How do you hold on to a surface covered in charge? This site on the HTH-type transcriptional repressor NicR, from Rhodobacterales, offered arginines projecting from helices and acidic residues along a loop, all groups that water solvates well. A binder had to compete with that water.

The target sequence was: MPKSQPYWQMPAFLEDTGGPDYTMMDHEDYLTYRIGMLSGEFNRNISKYNARHFDLTLAEGRVLTRLVDSEPLSYGEICEKLLLDGAQISRAAASLVERGYMRKATDPKDARRAIFELTETGEEVGRSVLKVGRARQKFLLEKLTAAERRTLYRSLSKLMGVMADLNASGTLLGEAATAAEE

The starting design, a 94-residue minibinder, was: SEAEAILEELEAELEAALAEFRAKGLPGATKTRDAINRAKNEKAEELEDLVDSKSEEEADRIFEDFEKRVARRYERFEELAHEFKKEYKRERGE

The predicted pose of the binder on its target:
């Protein structure tokens, strides 16, 4: 059951009284939980907008915008930057081709490889989705001070770097974390 | 100033990425977007470290300037990509 109280209160373990005390964390204080919850709220809201105003799924909108102002891309190249599983992307790409927003062609350098590009209609719709996406970012970021925006993005970059390093070595976060406690 | 030096390095990197995009045309779009994003993120981190010792008012002015310089280059990238996309389609007989 969702609580009426928001999750934006500063957790007690971050109060500046001799350093953080991680032993007093509740699950709702977890960074990974809060990021996941916020991401879910974003995706749910954006999905409703795309359905209502574009007749698109969330995945379809992301595939379209990936190809705006881009060279034709293979399926793998489309997937590389998206935050969706491959089955969702595959279904979205197939739907967009069927609907006339994308076309599939043979890579002229490798006849066994498919490449995808937007049709003229797909470009128009993709640009409209991007325009709303930019407005959405402006709306959200204006709720923060300039210092908060800078710190948020710097912190996200640091954590993304940690995950990139773990992924490159094949190390799971839990493995790294428990090894550090020894 | 130290902030102006970082901003000038940013602009040099952004302009180099756009110059390479002009040379490669549409096939270079993804690499150019990635290069712009890397330069932006790296210089933002350098500026954040620099402004730790400055007033919030001065930090805000520095980052406002940073955002304007980056936005100009994203706009230029989009214009070039649009032009190149039209050329790419013509060359394929569309």
């Amino acid at each position: 059951m969702p609580k009426s109280q928001p999750y934006w209160q500063m957790p007690a373990f971050l109060e500046d009284t001799g350093g953080p005390d991680y032993t007093m964390m509740d699950h709702e204080d977890y960074l990974t939980y809060r990021i996941g919850m916020l991401s879910g709220e974003f995706n749910r809201n954006i999905s409703k907008y795309n359905a209502r105003h574009f007749d698109l799924t969330l995945a379809e909108g992301r595939v379209l915008t990936r190809l705006v102002d881009s060279e034709p891309l293979s399926y793998g190249e489309i997937c590389e930057k998206l935050l969706l599983d491959g089955a969702q992307i595959s279904r979205a790409a197939a739907s967009l081709v069927e609907r006339g927003y994308m076309r599939k062609a043979t890579d002229p350098k490798d006849a066994r490889r498919a490449i995808f590009e937007l049709t003229e209609t797909g470009e128009e719709v993709g640009r409209s989705v991007l325009k709303v996406g930019r407005a959405r970012q402006k709306f959200l970021l204006e709720k923060l001070t300039a210092a908060e925006r800078r710190t948020l993005y710097r912190s996200l970059s640091k954590l993304m770097g940690v995950m990139a390093d773990l992924n490159a070595s094949g190390t799971l976060l839990g493995e790294a974390a428990t090894a550090a406690e020894e | 100033s130290e902030a102006e030096a970082i901003l000038e390095e940013l602009e040099a990197e952004l302009e180099a990425a756009l110059a390479e995009f002009r040379a490669k045309g549409l096939p270079g779009a993804t690499k150019t977007r990635d290069a712009i994003n890397r330069a932006k993120n790296e210089k933002a981190e350098e500026l954040e470290d620099l402004v730790d010792s400055k007033s919030e008012e001065e930090a805000d002015r520095i980052f406002e300037d940073f955002e304007k310089r980056v936005a100009r280059r994203y706009e230029r990238f989009e214009e070039l990509a649009h032009e190149f996309k039209k050329e790419y389609k013509r060359e394929r007989g569309e």

Every structure and outcome here was computed, and none was confirmed by experiment. Each step made one mutation in the best design so far, which I'll call the reference.

According to the prediction, the first mutation, D52F, made the binder worse at holding the target. Asp52, on binder helix 2, had only grazed the target's Arg154, and with phenylalanine the binder could not be placed reliably. Losing a negative charge near that arginine, or adding a bulky ring, may have been responsible.

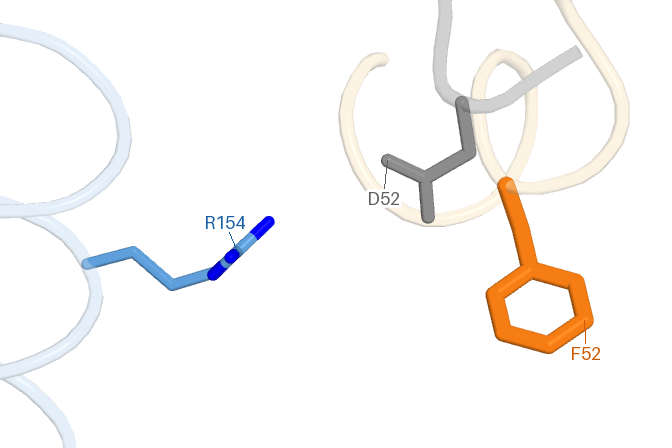
D52F is shown beside target Arg154, with the old side chain gray, the new one orange and the target blue. Dashes in these pictures mark polar contacts in a single prediction; the text counts only contacts that most of the models share.

Given T30W, predicted binding dropped sharply. Thr30, on helix 2, had hydrogen-bonded to target Glu71 through both backbone and side chain. No dependable arrangement emerged with tryptophan, presumably too large for this close approach to the target's loop.

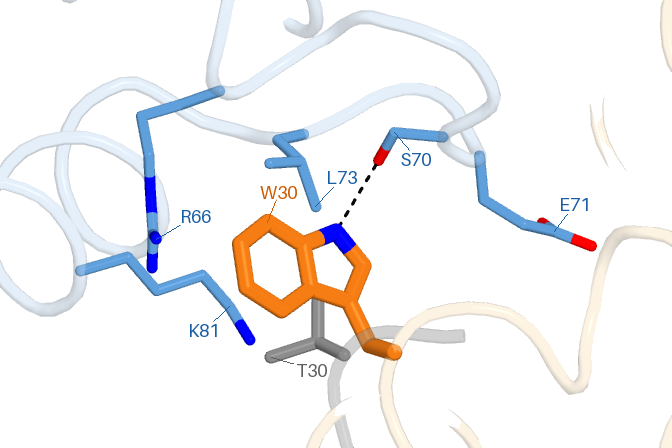
T30W is shown with target Arg66, Ser70, Glu71, Leu73 and Lys81.

Next the binder was altered by E48R, and its modelled grip loosened. Glu48, on helix 2, had rested against target Arg150 and Arg154, forming a salt bridge with Arg150. The mutant complex was uncertain, but repulsion between arginines was a plausible cause.

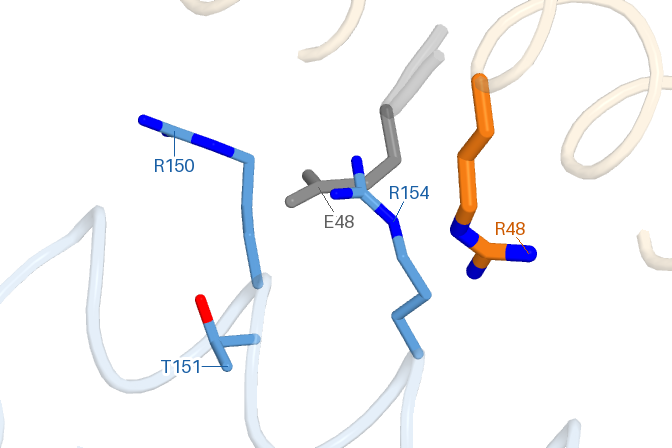
E48R is shown with target Arg150, Thr151 and Arg154.

Under F77Y, predicted affinity held about steady. Phe77, on binder helix 3, had brushed target Asp69, and tyrosine found no lasting partner. The binder's His82 and Lys85 gained contacts with Asp69 while its Ala29 and Arg33 lost theirs along the same stretch, perhaps an even trade. The starting design remained the reference.

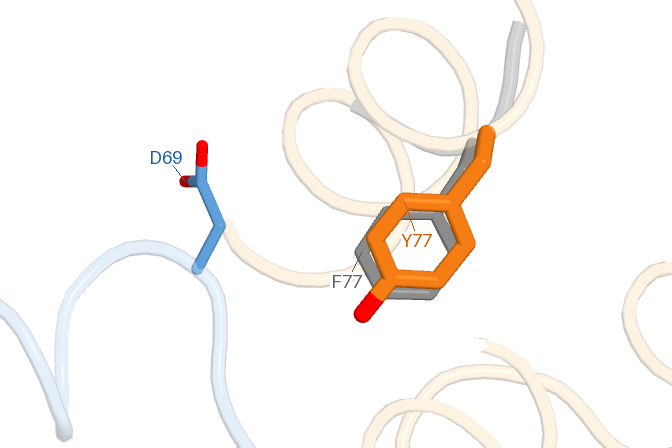
F77Y is shown with target Asp69.

Introducing E48M greatly raised the predicted affinity, and this design became the reference. Methionine gave up the salt bridge but still lay against target Arg150 and Arg154; elsewhere, binder Asp60 lost touch with target Ala146. Remember that arginine has a hydrocarbon stem as well as a charged tip. A flexible, nonpolar side chain may have covered those stems without the cost of stripping water from a carboxylate.

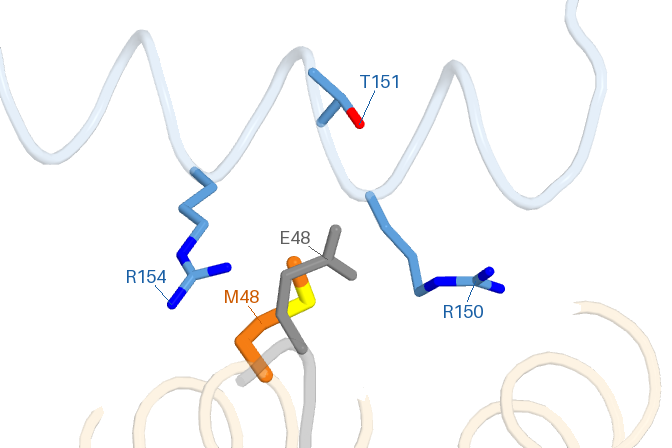
E48M is shown with target Arg150, Thr151 and Arg154.

With Met48 in place, D52E was predicted to leave the binder no better or worse at holding the target. In this reference Asp52 formed a salt bridge with target Arg154, and the longer glutamate simply preserved it.

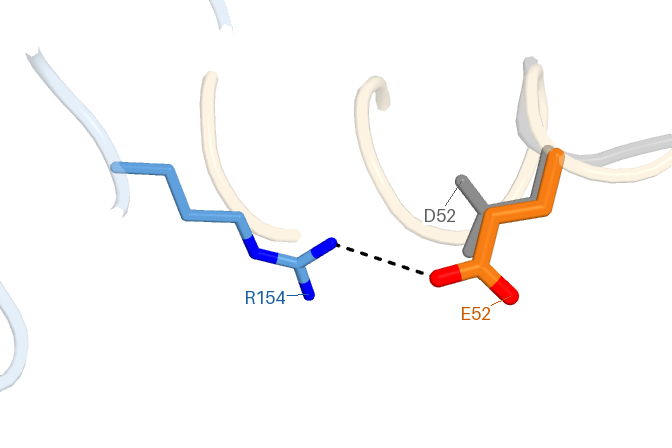
D52E is shown with target Arg154.

Computed binding, given K85R, stayed level. Lys85, on helix 3, had hydrogen-bonded to the target backbone at Leu67 and Ser70 and paired with Glu123. Arginine kept that salt bridge and reached the backbone of target Leu118 instead, but approached the like charge of target Arg103. Binder Lys89 also gained a bridge to target Glu120. These changes apparently cancelled.

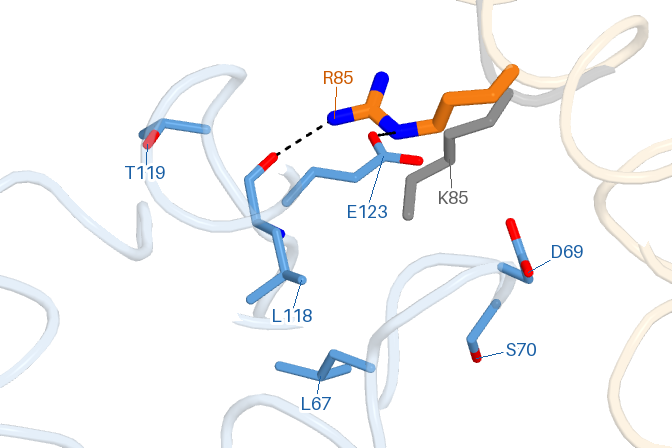
K85R is shown with target residues including Leu67, Ser70, Leu118 and Glu123.

The following step, K85Q, kept the modelled grip much as it was. Glutamine exchanged lysine's salt bridge and backbone bonds for a hydrogen bond to target Glu123, nestling against that residue and Asp69. So a positive charge seemed dispensable here.

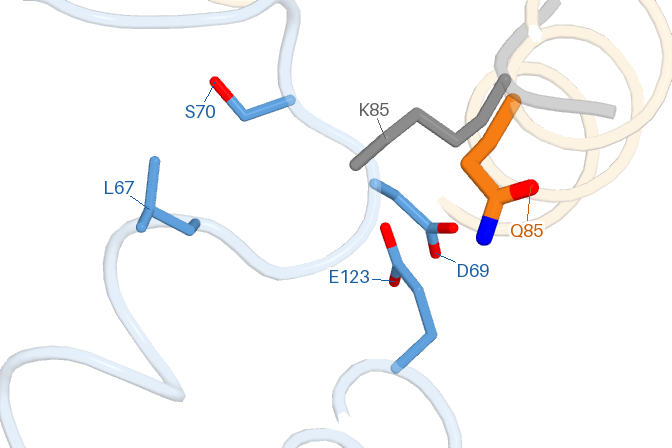
K85Q is shown with target Leu67, Asp69, Ser70 and Glu123.

Under Y88L, expected affinity hardly moved. Tyr88, on helix 3, had leaned on target Pro72, whereas leucine made no consistent contact. Either the ring contributed little, or a new salt bridge from binder Lys89 to target Glu120 compensated.

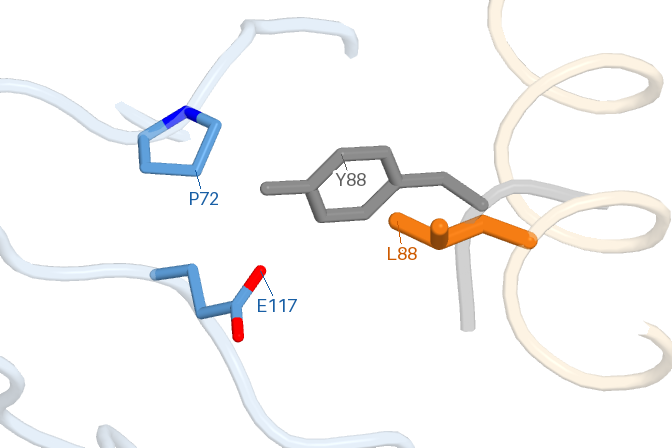
Y88L is shown with target Pro72 and Glu117.

Introducing F63E lowered the predicted affinity severely. Phe63, on helix 3, had lain against target Arg150. Glutamate formed salt bridges with both Arg149 and Arg150 of the target, which sounds attractive, but the ring was gone and binder Met48 lost its contact with Arg150. As at position 48, nonpolar packing appeared to be worth more than charge pairing.

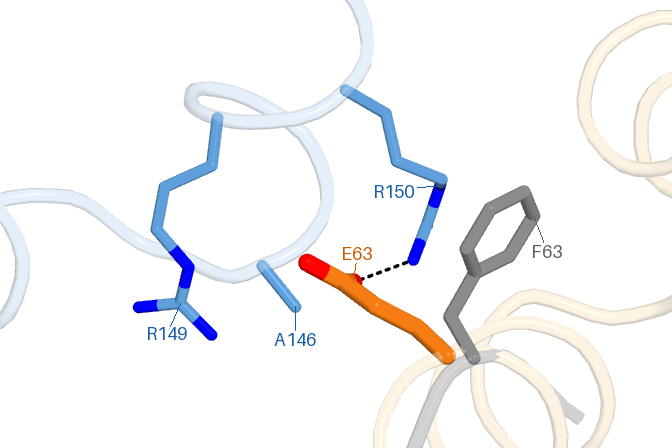
F63E is shown with target Ala146, Arg149 and Arg150.

According to the prediction, T30S left the binder about as good at holding the target. Serine retained both hydrogen bonds to target Glu71, though not the one threonine made to target Arg66 in this reference. A small side chain with a hydroxyl seemed sufficient.

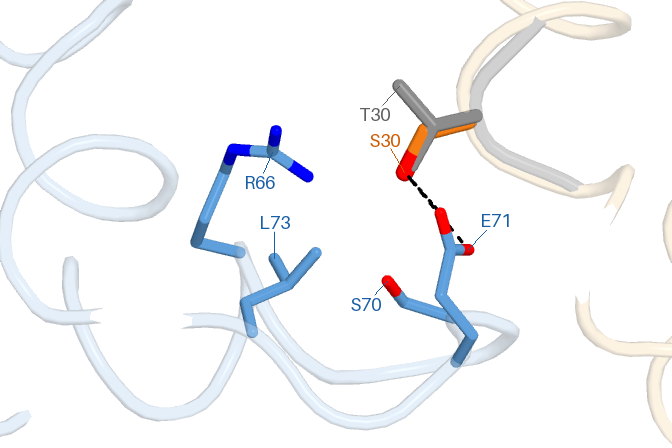
T30S is shown with target Arg66, Ser70, Glu71 and Leu73.

With R33P, computed binding fell steeply. Arg33, on helix 2, had hydrogen-bonded to the target backbone at Val68 and Asp69, despite the nearby charge of target Arg66. The mutant gave no trustworthy complex. Proline cannot donate those bonds and may also have distorted the helix.

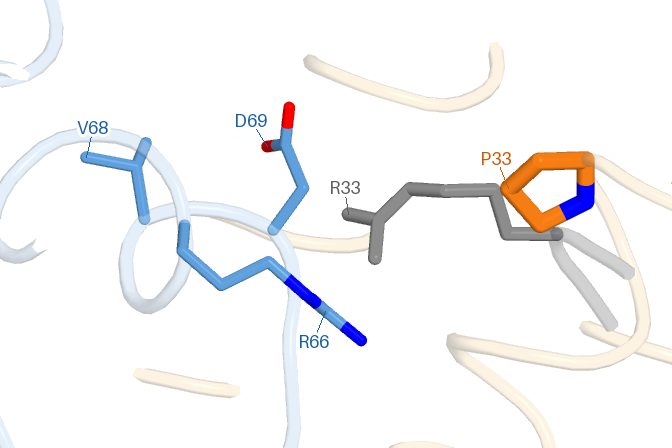
R33P is shown with target Arg66, Val68 and Asp69.

The binder was then altered by H82R, leaving its predicted grip essentially unchanged. His82, on helix 3, had hydrogen-bonded to target Arg127; arginine instead lay alongside that residue, where packing perhaps offset the repulsion.

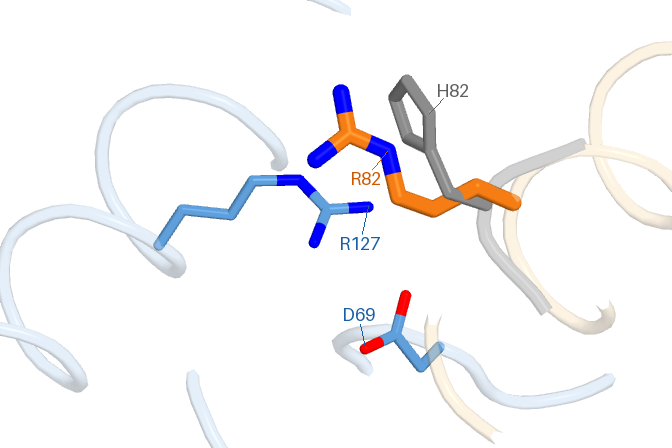
H82R is shown with target Asp69 and Arg127.

Under L26H, modelled affinity went down. Leu26, on helix 2, had covered target Ser70 and Glu71, while histidine touched only Glu71. The flat, more polar ring probably fitted this loop less well.

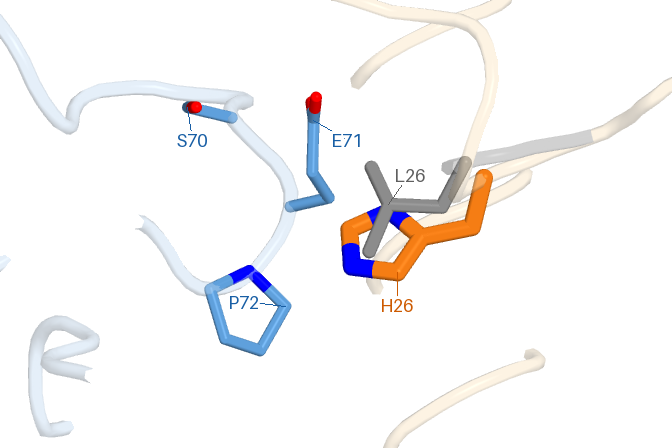
L26H is shown with target Ser70, Glu71 and Pro72.

Introducing K85N raised the predicted affinity, and this mutation joined E48M in the reference. In place of lysine's contacts, asparagine hydrogen-bonded to both Asp69 and Glu123 of the target and sat against Asp69. Binder His82 and Tyr88 gained hydrogen bonds to target Asp69 and Glu117, respectively, although binder Arg33, Ala81 and Glu94 lost contacts. Since glutamine had brought no gain, removing the charge seemed insufficient; the shorter amide may have had the reach to link the two acids.

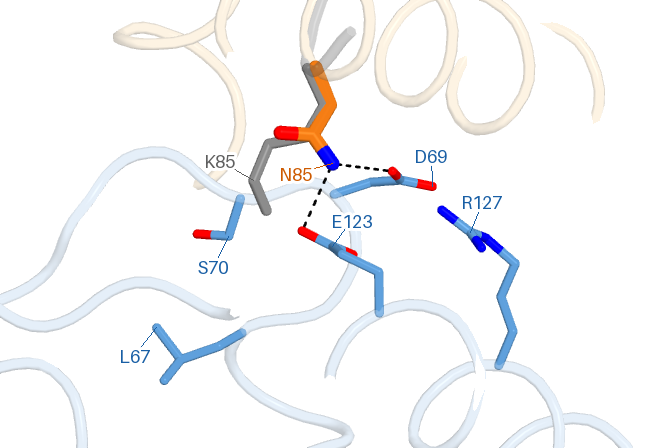
K85N is shown with target Leu67, Asp69, Ser70, Glu123 and Arg127.

P27N, by the prediction, made the binder neither better nor worse at holding the target. Proline and asparagine alike only skimmed target Glu71 from helix 2, and the reference stood.

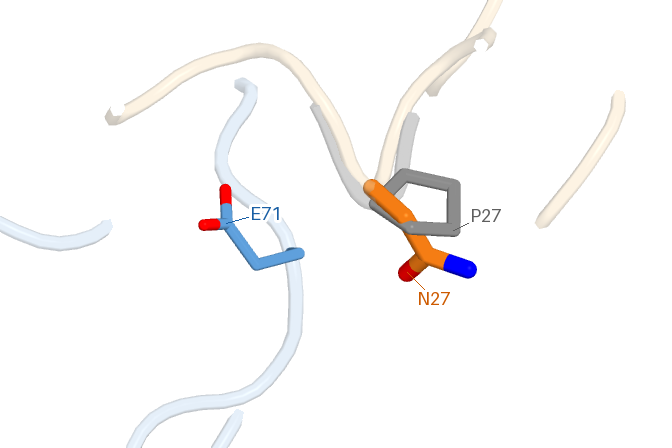
P27N is shown with target Glu71.

The best design overall was therefore E48M+K85N, with a confidently modelled interface and predicted binding far better than that of the start.

Its sequence was: SEAEAILEELEAELEAALAEFRAKGLPGATKTRDAINRAKNEKAEELMDLVDSKSEEEADRIFEDFEKRVARRYERFEELAHEFNKEYKRERGE

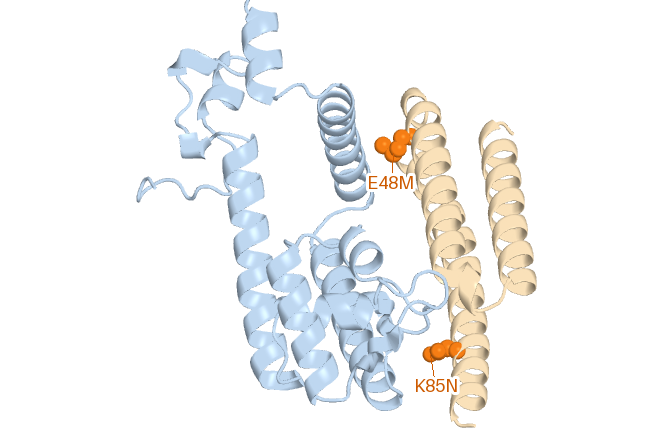
The whole complex is shown with the target pale blue, the binder pale orange, and binder Met48 and Asn85 as orange spheres.

So what did this target want? Around its Arg150 and Arg154, the predictions favored nonpolar packing from binder Met48 and Phe63, with an acid of either length at position 52. Along the target's loop from Asp69 to Glu71, they favored leucine at binder position 26, a small hydroxyl-bearing residue at 30, and arginine over proline at 33. Between target Asp69 and Glu123, they preferred the short amide of binder Asn85. Binder positions 27, 77, 82 and 88 each tolerated the one substitution tried.

The predictions disfavored bulky aromatics at binder positions 30 and 52, histidine at 26, proline at 33 and a positive charge at 48. They also weighed heavily against trading the ring at 63 for an acid, even with arginines there to pair with it.